Student: A leucine sits among polar and charged residues on a strand of our target, the tRNA-binding domain of methionine-tRNA ligase from Methanospirillum hungatei JF-1.

The target sequence is: EFAKVEMKTGKILSAEQVPKSTKLLKLQVSIGDEVRQIVSGIAQFHNPEELVGKDVVVCTNLKPAKIFGIESNGMILAAGDNASLLRPETPVPSGTKIR

The starting nanobody is: DVQLVESGGGSVQAGGSLRLSCAASGRTFSLDIRAWFRQAPGKEREFVVAIDLSNGRASYADSVKGRFTISVDNAKDTVYLQMNSLKPEDTAVYYCAAVSLKYGYRTKFQYWGLGTQVTVSS

Computed backbone of the complex, before any changes:
Amino acid sequence: EFAKVEMKTGKILSAEQVPKSTKLLKLQVSIGDEVRQIVSGIAQFHNPEELVGKDVVVCTNLKPAKIFGIESNGMILAAGDNASLLRPETPVPSGTKIR
Amino acid sequence: DVQLVESGGGSVQAGGSLRLSCAASGRTFSLDIRAWFRQAPGKEREFVVAIDLSNGRASYADSVKGRFTISVDNAKDTVYLQMNSLKPEDTAVYYCAAVSLKYGYRTKFQYWGLGTQVTVSS
Repeated sequence: EFAKVEMKTGKILSAEQVPKSTKLLKLQVSIGDEVRQIVSGIAQFHNPEELVGKDVVVCTNLKPAKIFGIESNGMILAAGDNASLLRPETPVPSGTKIR
Repeated sequence: DVQLVESGGGSVQAGGSLRLSCAASGRTFSLDIRAWFRQAPGKEREFVVAIDLSNGRASYADSVKGRFTISVDNAKDTVYLQMNSLKPEDTAVYYCAAVSLKYGYRTKFQYWGLGTQVTVSS
């Protein structure tokens, strides 16, 4: 039996390229009062400087993973071959549950 | 224990400028992310800017980009927020906040100042 997927909005507080990787960004994401480190394979389509401050959708109930030796505590949702980010259409507080 | 103390708030006419300071004290460890939030009366607290001290990158909410600039004086353990071209909608209590990643990679903003009032009249 699989656990229910939980998604919340998050606000990207910082983003940087993972050293020695062309594909990975290391993000610090606010989800309400929580701050999570998330590693995401969106670097080829998203400039770190343009990501910070954006509201995104985060899958929040995944077990921690190590990606390229870096701990990741969630997943930023994106669609398509160009990693188009899923985002709230209008601003909502970070940590808002997705229904 | 860690304290964050804001200063520099006040009243200004629209189009004016203010510079906020947030001094940190009482710590023996790094504050890896420093940030400013603001809260207008009756509204939720909102993100303004954060700077990741590990790489020096700052990013701004869209509503303040181009008008606000964060900077850091590491010797004084102080961050600054230069606010130019102020608008009445910038009126709020401004809070500085900080995160130490020593508590792991799933944590919270652990440290908050008490806030400083910024009032922009038209």

How do they meet?

Tutor: Every structure and binding effect here comes from prediction rather than experiment. With each chain numbered sequentially, that leucine is target Leu13, which touches the binder's framework Phe47. The binder's CDR2 reaches target Ser14 and Glu49, while CDR3 pairs backbone to backbone with target Asp33, Val35 and Gln37. Each step is compared with the best design so far, the reference.

Student: What happens with D52Y and R57P in CDR2, plus Y105W and T107A in CDR3?

Tutor: The calculation disfavors them. Binder Asp52 normally hydrogen-bonds to target Ser14, and Arg57 forms a salt bridge with target Glu49. Proline cannot supply that charge, but the variant has no reliable placement, so the cause stays open.

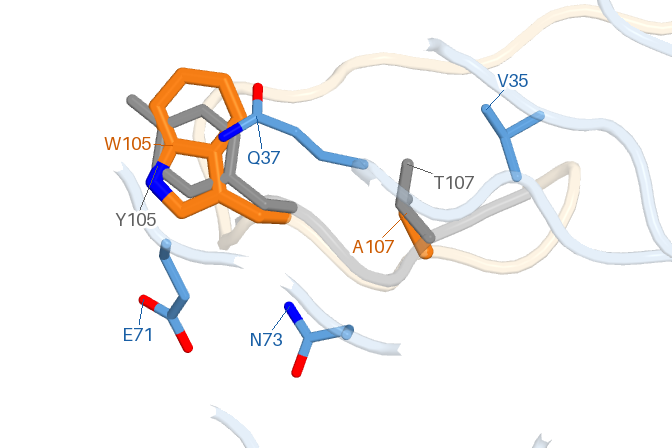
Y105W and T107A near target Val35, Gln37 and Glu71, with old side chains gray, new ones orange and target residues blue. Throughout, dashed lines are the polar contacts of just the one model drawn; the text counts only contacts that most of the models share.

Student: And R57K with F109Y?

Tutor: This pair is favored and becomes the reference. Binder Lys57 keeps the bridge to target Glu49, though it loses arginine's bond to the target Ala15 backbone. In CDR3, Tyr109 retains the backbone pairing, adds packing against target Asp33 and Glu34, and hydrogen-bonds to target Ser30. Its hydroxyl plausibly helps, although neither mutation is tested alone.

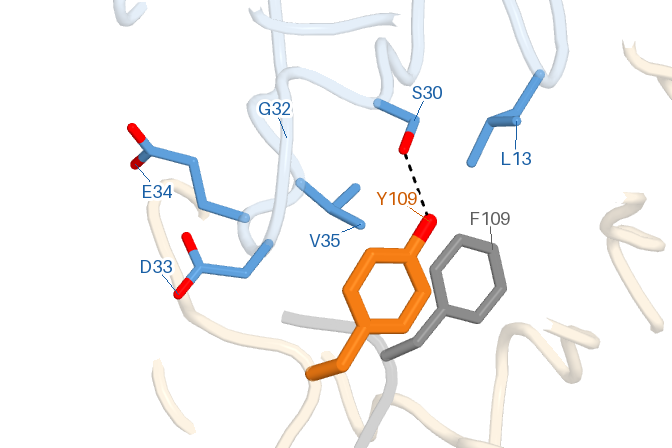
F109Y beside target Ser30, Asp33, Glu34 and Val35.

Student: What about R106S and K108Q in CDR3?

Tutor: They are disfavored. In the reference, Arg106 and Lys108 form salt bridges with target Glu34 and Asp33. Their neutral replacements meet target Met75 and Leu62 in a different binding arrangement, suggesting that removing both charges unsettles the loop's position.

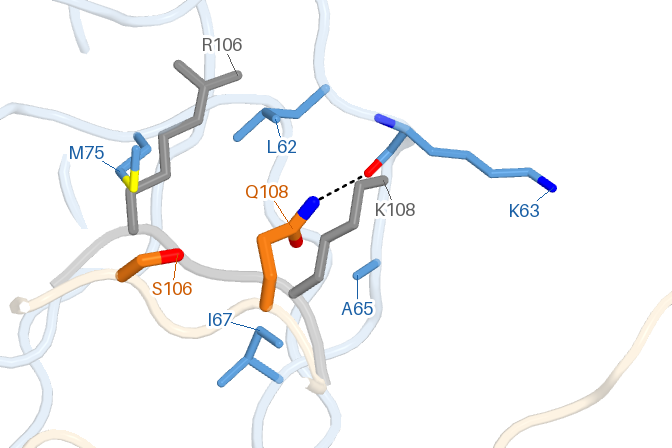
R106S and K108Q with target Leu62 and Met75.

Student: How do L31I, D52V and K108T fare?

Tutor: The calculation strongly favors them, and all three carry forward. Binder position 31, in CDR1, makes no lasting contact either way. Val52 trades a hydrogen bond with target Ser14 for packing against target Leu13, while Thr108 gives up the bridge to target Asp33. Covering the hydrophobic leucine is a likely source of the gain, though that effect is not isolated.

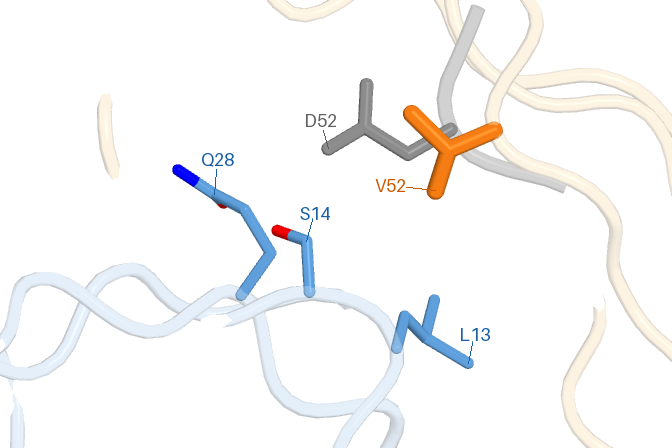
D52V near target Leu13, Ser14 and Gln28.

Student: What do I33S in CDR1 and Y109T do?

Tutor: They are strongly disfavored, and no dependable complex emerges. Binder Ile33 rests against target Leu13, and Tyr109 spans target Ser30, Asp33 and Val35. Small polar replacements probably cannot fill either space.

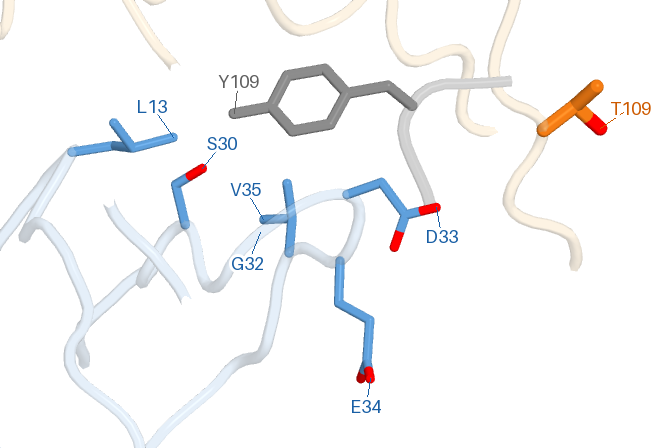
Y109T with target Ser30, Asp33 and Val35.

Student: And I33V with T107M?

Tutor: That pair is disfavored. The shorter Val33 only grazes target Leu13, while Met107 keeps threonine's backbone bond to target Val35 and adds no contact of its own. Thinner packing on the leucine may explain the loss.

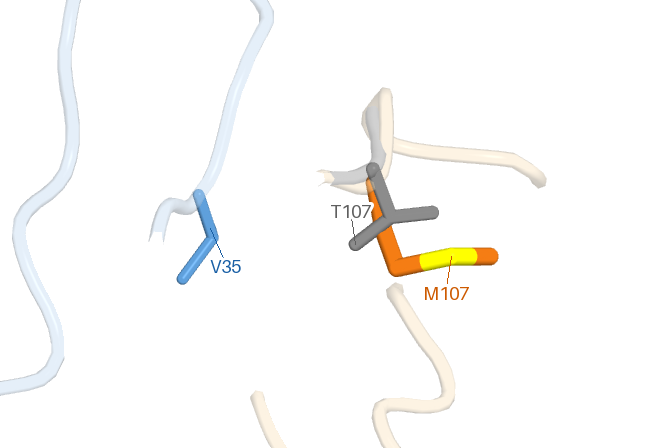
T107M beside target Val35.

Student: Suppose we combine A50W, K57Y, L101S and Y109Q?

Tutor: The calculation strongly disfavors the combination. In CDR2, bulky Trp50 reaches beyond target Leu13 to Ser30 and Val35, and Tyr57 swaps a salt bridge for packing. The binder shifts: its Ile33 and Phe47 leave target Leu13, its Gln109 disengages, and its Ser101 stays marginal. The new rings may be displacing established contacts.

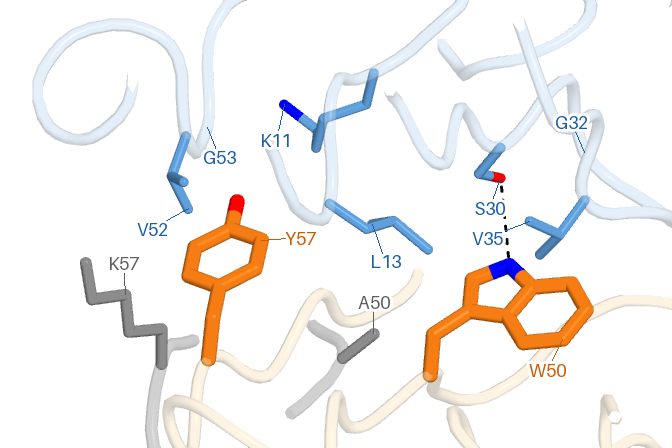
A50W and K57Y among target Leu13, Ser30, Val35 and Val52.

Student: What about S59L, L101M and Y109R?

Tutor: These are strongly disfavored too. Ser59 in CDR2 hydrogen-bonds to the backbone of target Ile12 and Gly53, which a leucine side chain cannot do. In the shifted complex, Leu59 touches target Leu13 and Met101 touches target Gln28, but binder Ile33 and Val52 lose their hold on Leu13, and Arg109 finds no steady partner.

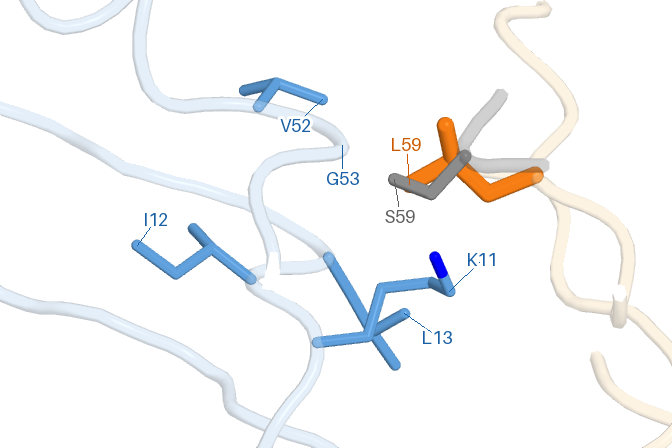
S59L near target Ile12, Leu13, Val52 and Gly53.

Student: How does CDR3 take L101N, Y105N, R106I and Y109F?

Tutor: The set is strongly disfavored. It removes the binder's ring against target Gln37 and Glu71, its charge facing target Glu34 and its hydroxyl near target Ser30. With the variant's position uncertain, these losses cannot be weighed separately.

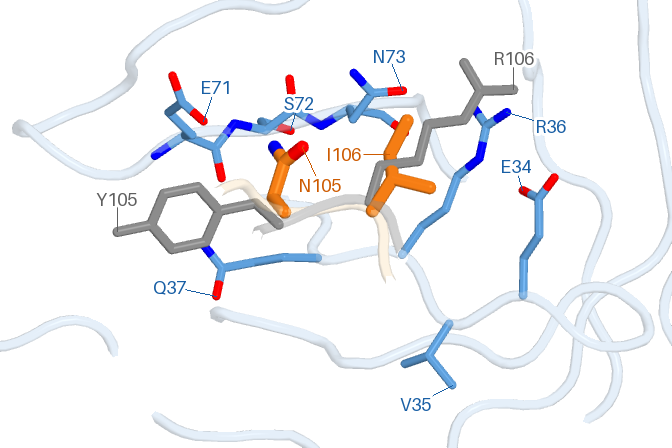
Y105N and R106I near target Glu34, Arg36, Gln37 and Glu71.

Student: And I33S, R106N and T108S?

Tutor: Again the calculation strongly disfavors the variant and cannot place it reliably. Binder Thr108 has little contact to lose, so the likelier costs are Ile33's packing on target Leu13 and Arg106's bridge to target Glu34.

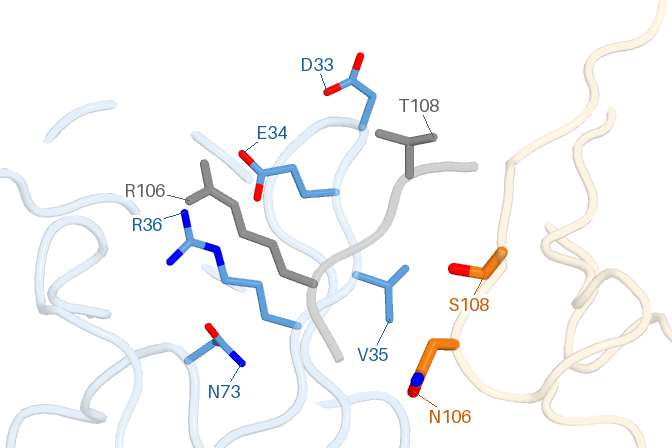
R106N and T108S with target Asp33, Glu34 and Arg36.

Student: What comes of R106Y, T107S and T108N?

Tutor: They are strongly disfavored. Tyr106 lies against target Glu34 and Arg36 but cannot form arginine's salt bridge. Binder Ser107 keeps the backbone bond and Asn108 remains peripheral, which points tentatively to the missing positive charge.

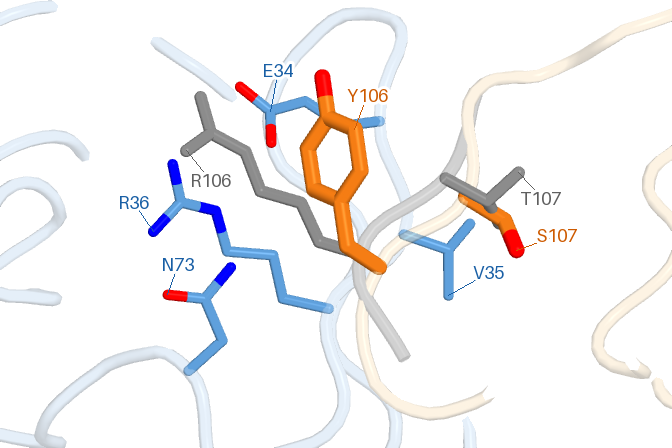
R106Y and T107S beside target Glu34, Val35 and Arg36.

Student: What if the step is A50P, S59D, R106K and T107D?

Tutor: It is disfavored. The binder moves, with Pro50 now on target Val35 and Asp59 bonding to target Ser30 and Ser94. Binder Ile33 and Phe47 come off target Leu13, and Lys106 makes no stable contact despite its charge. Asp107 also sits near target Glu34, where repulsion is plausible.

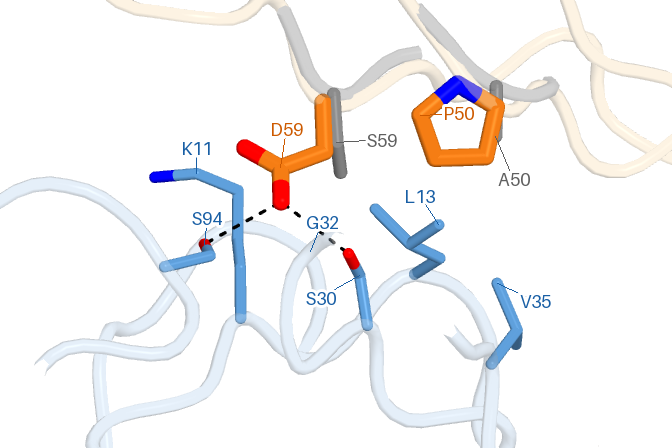
S59D and A50P with target Leu13, Ser30, Val35 and Ser94.

Student: How about Y105W with T108I?

Tutor: The calculation disfavors them. Trp105 keeps the backbone pairing with target Gln37, gains a hydrogen bond to target Glu71 and reaches target Pro64, while binder Ile108 only brushes the surface. These contacts do not explain the decline.

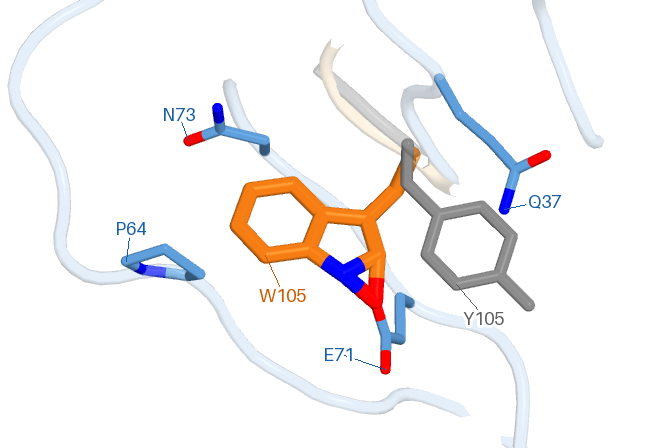
Y105W among target Gln37, Pro64, Glu71 and Asn73.

Student: And Y105W alongside A50T and V99K?

Tutor: That is strongly disfavored, with no trustworthy arrangement to inspect. Binder Ala50 sits against target Leu13, and CDR3's Val99 skims target Val35. Crowding the first spot or bringing a charge to the second could be costly.

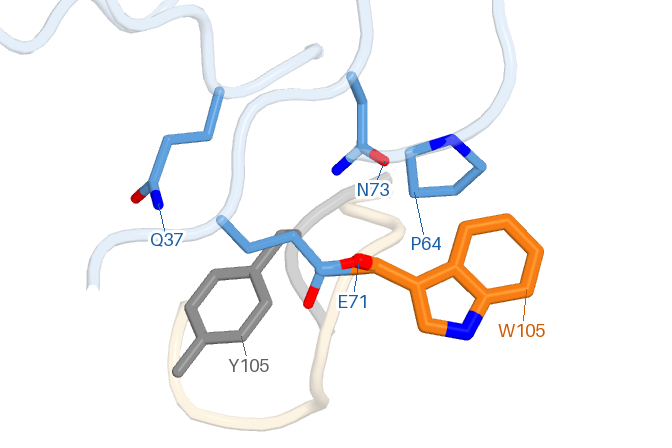
Y105W with target Gln37, Pro64, Glu71 and Asn73.

Student: What do I33V and T108A give?

Tutor: They are disfavored. Binder Ala108, like threonine, scarcely meets the target, while Val33 again withdraws from target Leu13. Both steps containing I33V lose ground, suggesting that isoleucine's extra carbon matters.

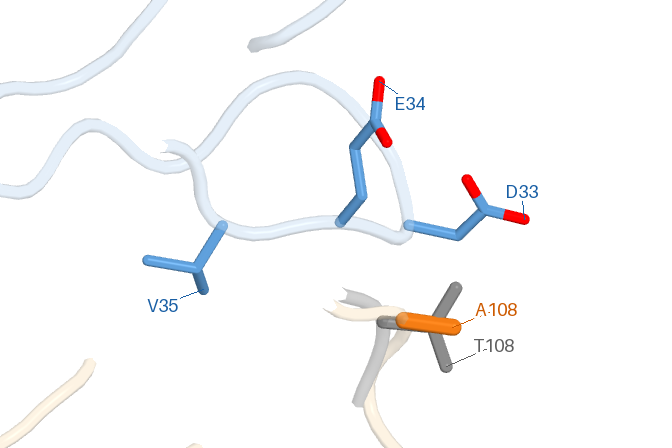
T108A near target Asp33, Glu34 and Val35.

Student: Then what about I33M with S59E?

Tutor: The calculation strongly disfavors this pair and leaves its placement unresolved. Flexible methionine may fit target Leu13 less well than branched isoleucine, and glutamate may be too large and charged for serine's place beside the target Ile12 and Gly53 backbone.

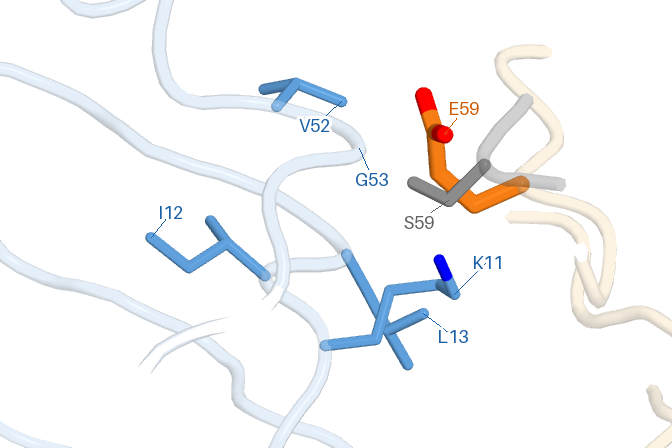
S59E near target Lys11, Ile12 and Gly53.

Student: How do A50S, K57R, S59A and T108I compare?

Tutor: They are neither favored nor disfavored, so the reference stays. Arg57 preserves the bridge to target Glu49. Ala59 loses serine's hydrogen bonds but gains contact with target Leu13, as binder Ser50 and Val52 ease away from it, and binder Ile108 stays peripheral. Gains and losses may cancel.

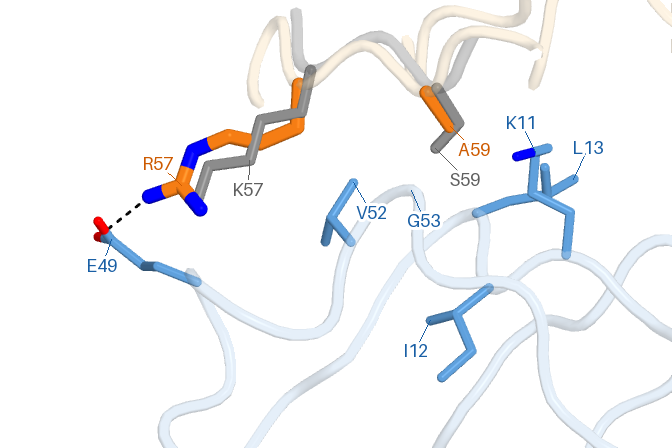
S59A and K57R with target Lys11, Leu13 and Glu49.

Student: What about S54K in CDR2, with S100K, Y103D and T107G in CDR3?

Tutor: The calculation favors these, making a new reference. Two previously unengaged binder positions join in: Lys54 forms a salt bridge with target Glu16, and Asp103 hydrogen-bonds to target Gln37. Gly107 keeps the backbone bond to target Val35, binder Lys100 stays free, and Tyr105 loses its packing on target Gln37 and Glu71. The added polar contacts may account for the gain, but no single mutation can claim it.

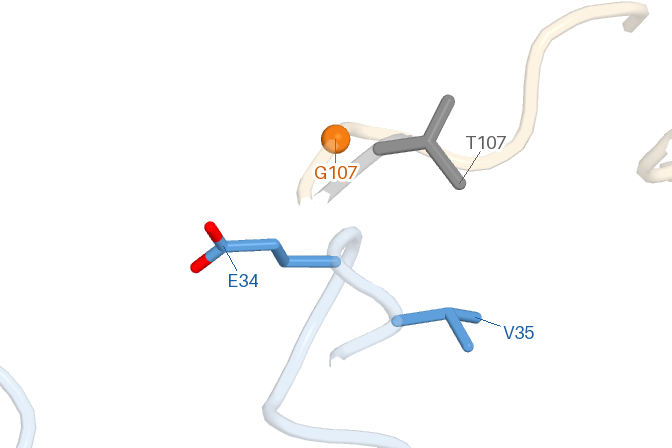
T107G beside target Glu34 and Val35.

Student: Which design is best overall?

Tutor: This latest reference, which the calculation strongly favors over the start. It carries L31I, D52V, S54K, R57K, S100K, Y103D, T107G, K108T and F109Y.

Its sequence is: DVQLVESGGGSVQAGGSLRLSCAASGRTFSIDIRAWFRQAPGKEREFVVAIVLKNGKASYADSVKGRFTISVDNAKDTVYLQMNSLKPEDTAVYYCAAVKLKDGYRGTYQYWGLGTQVTVSS

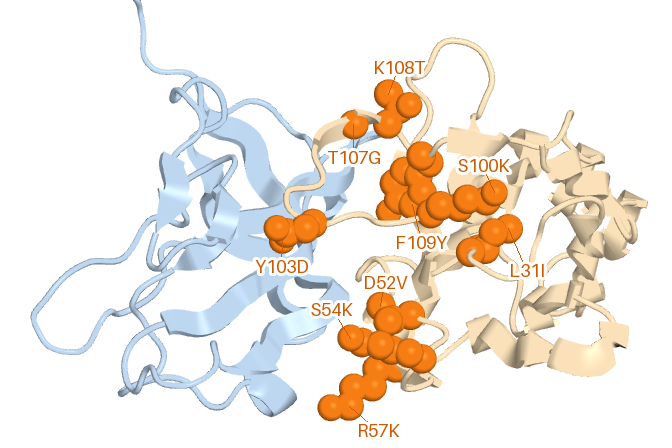
The whole final complex, with the target pale blue, the binder pale orange and side chains that differ from the start as orange spheres.

Student: So what does this target want from a binder?

Tutor: The predictions favor close hydrophobic cover for target Leu13, supplied by binder Ile33, Phe47, Ala50 and Val52. They also favor CDR3 backbone pairing along target Asp33, Val35 and Gln37, with arginine at binder position 106 facing target Glu34 and tyrosine at 109 reaching target Ser30. A small residue suits binder position 59, and Lys54 and Asp103 appear to be useful partners for target Glu16 and Gln37. Binder position 108 can do without a charge.

Since the mutations come in groups, the warnings are inferences. For predicted binding, avoid shortening binder Ile33, replacing Arg106 or Tyr109, or putting bulky side chains at 50 and 59, where new contacts can come at the expense of existing ones.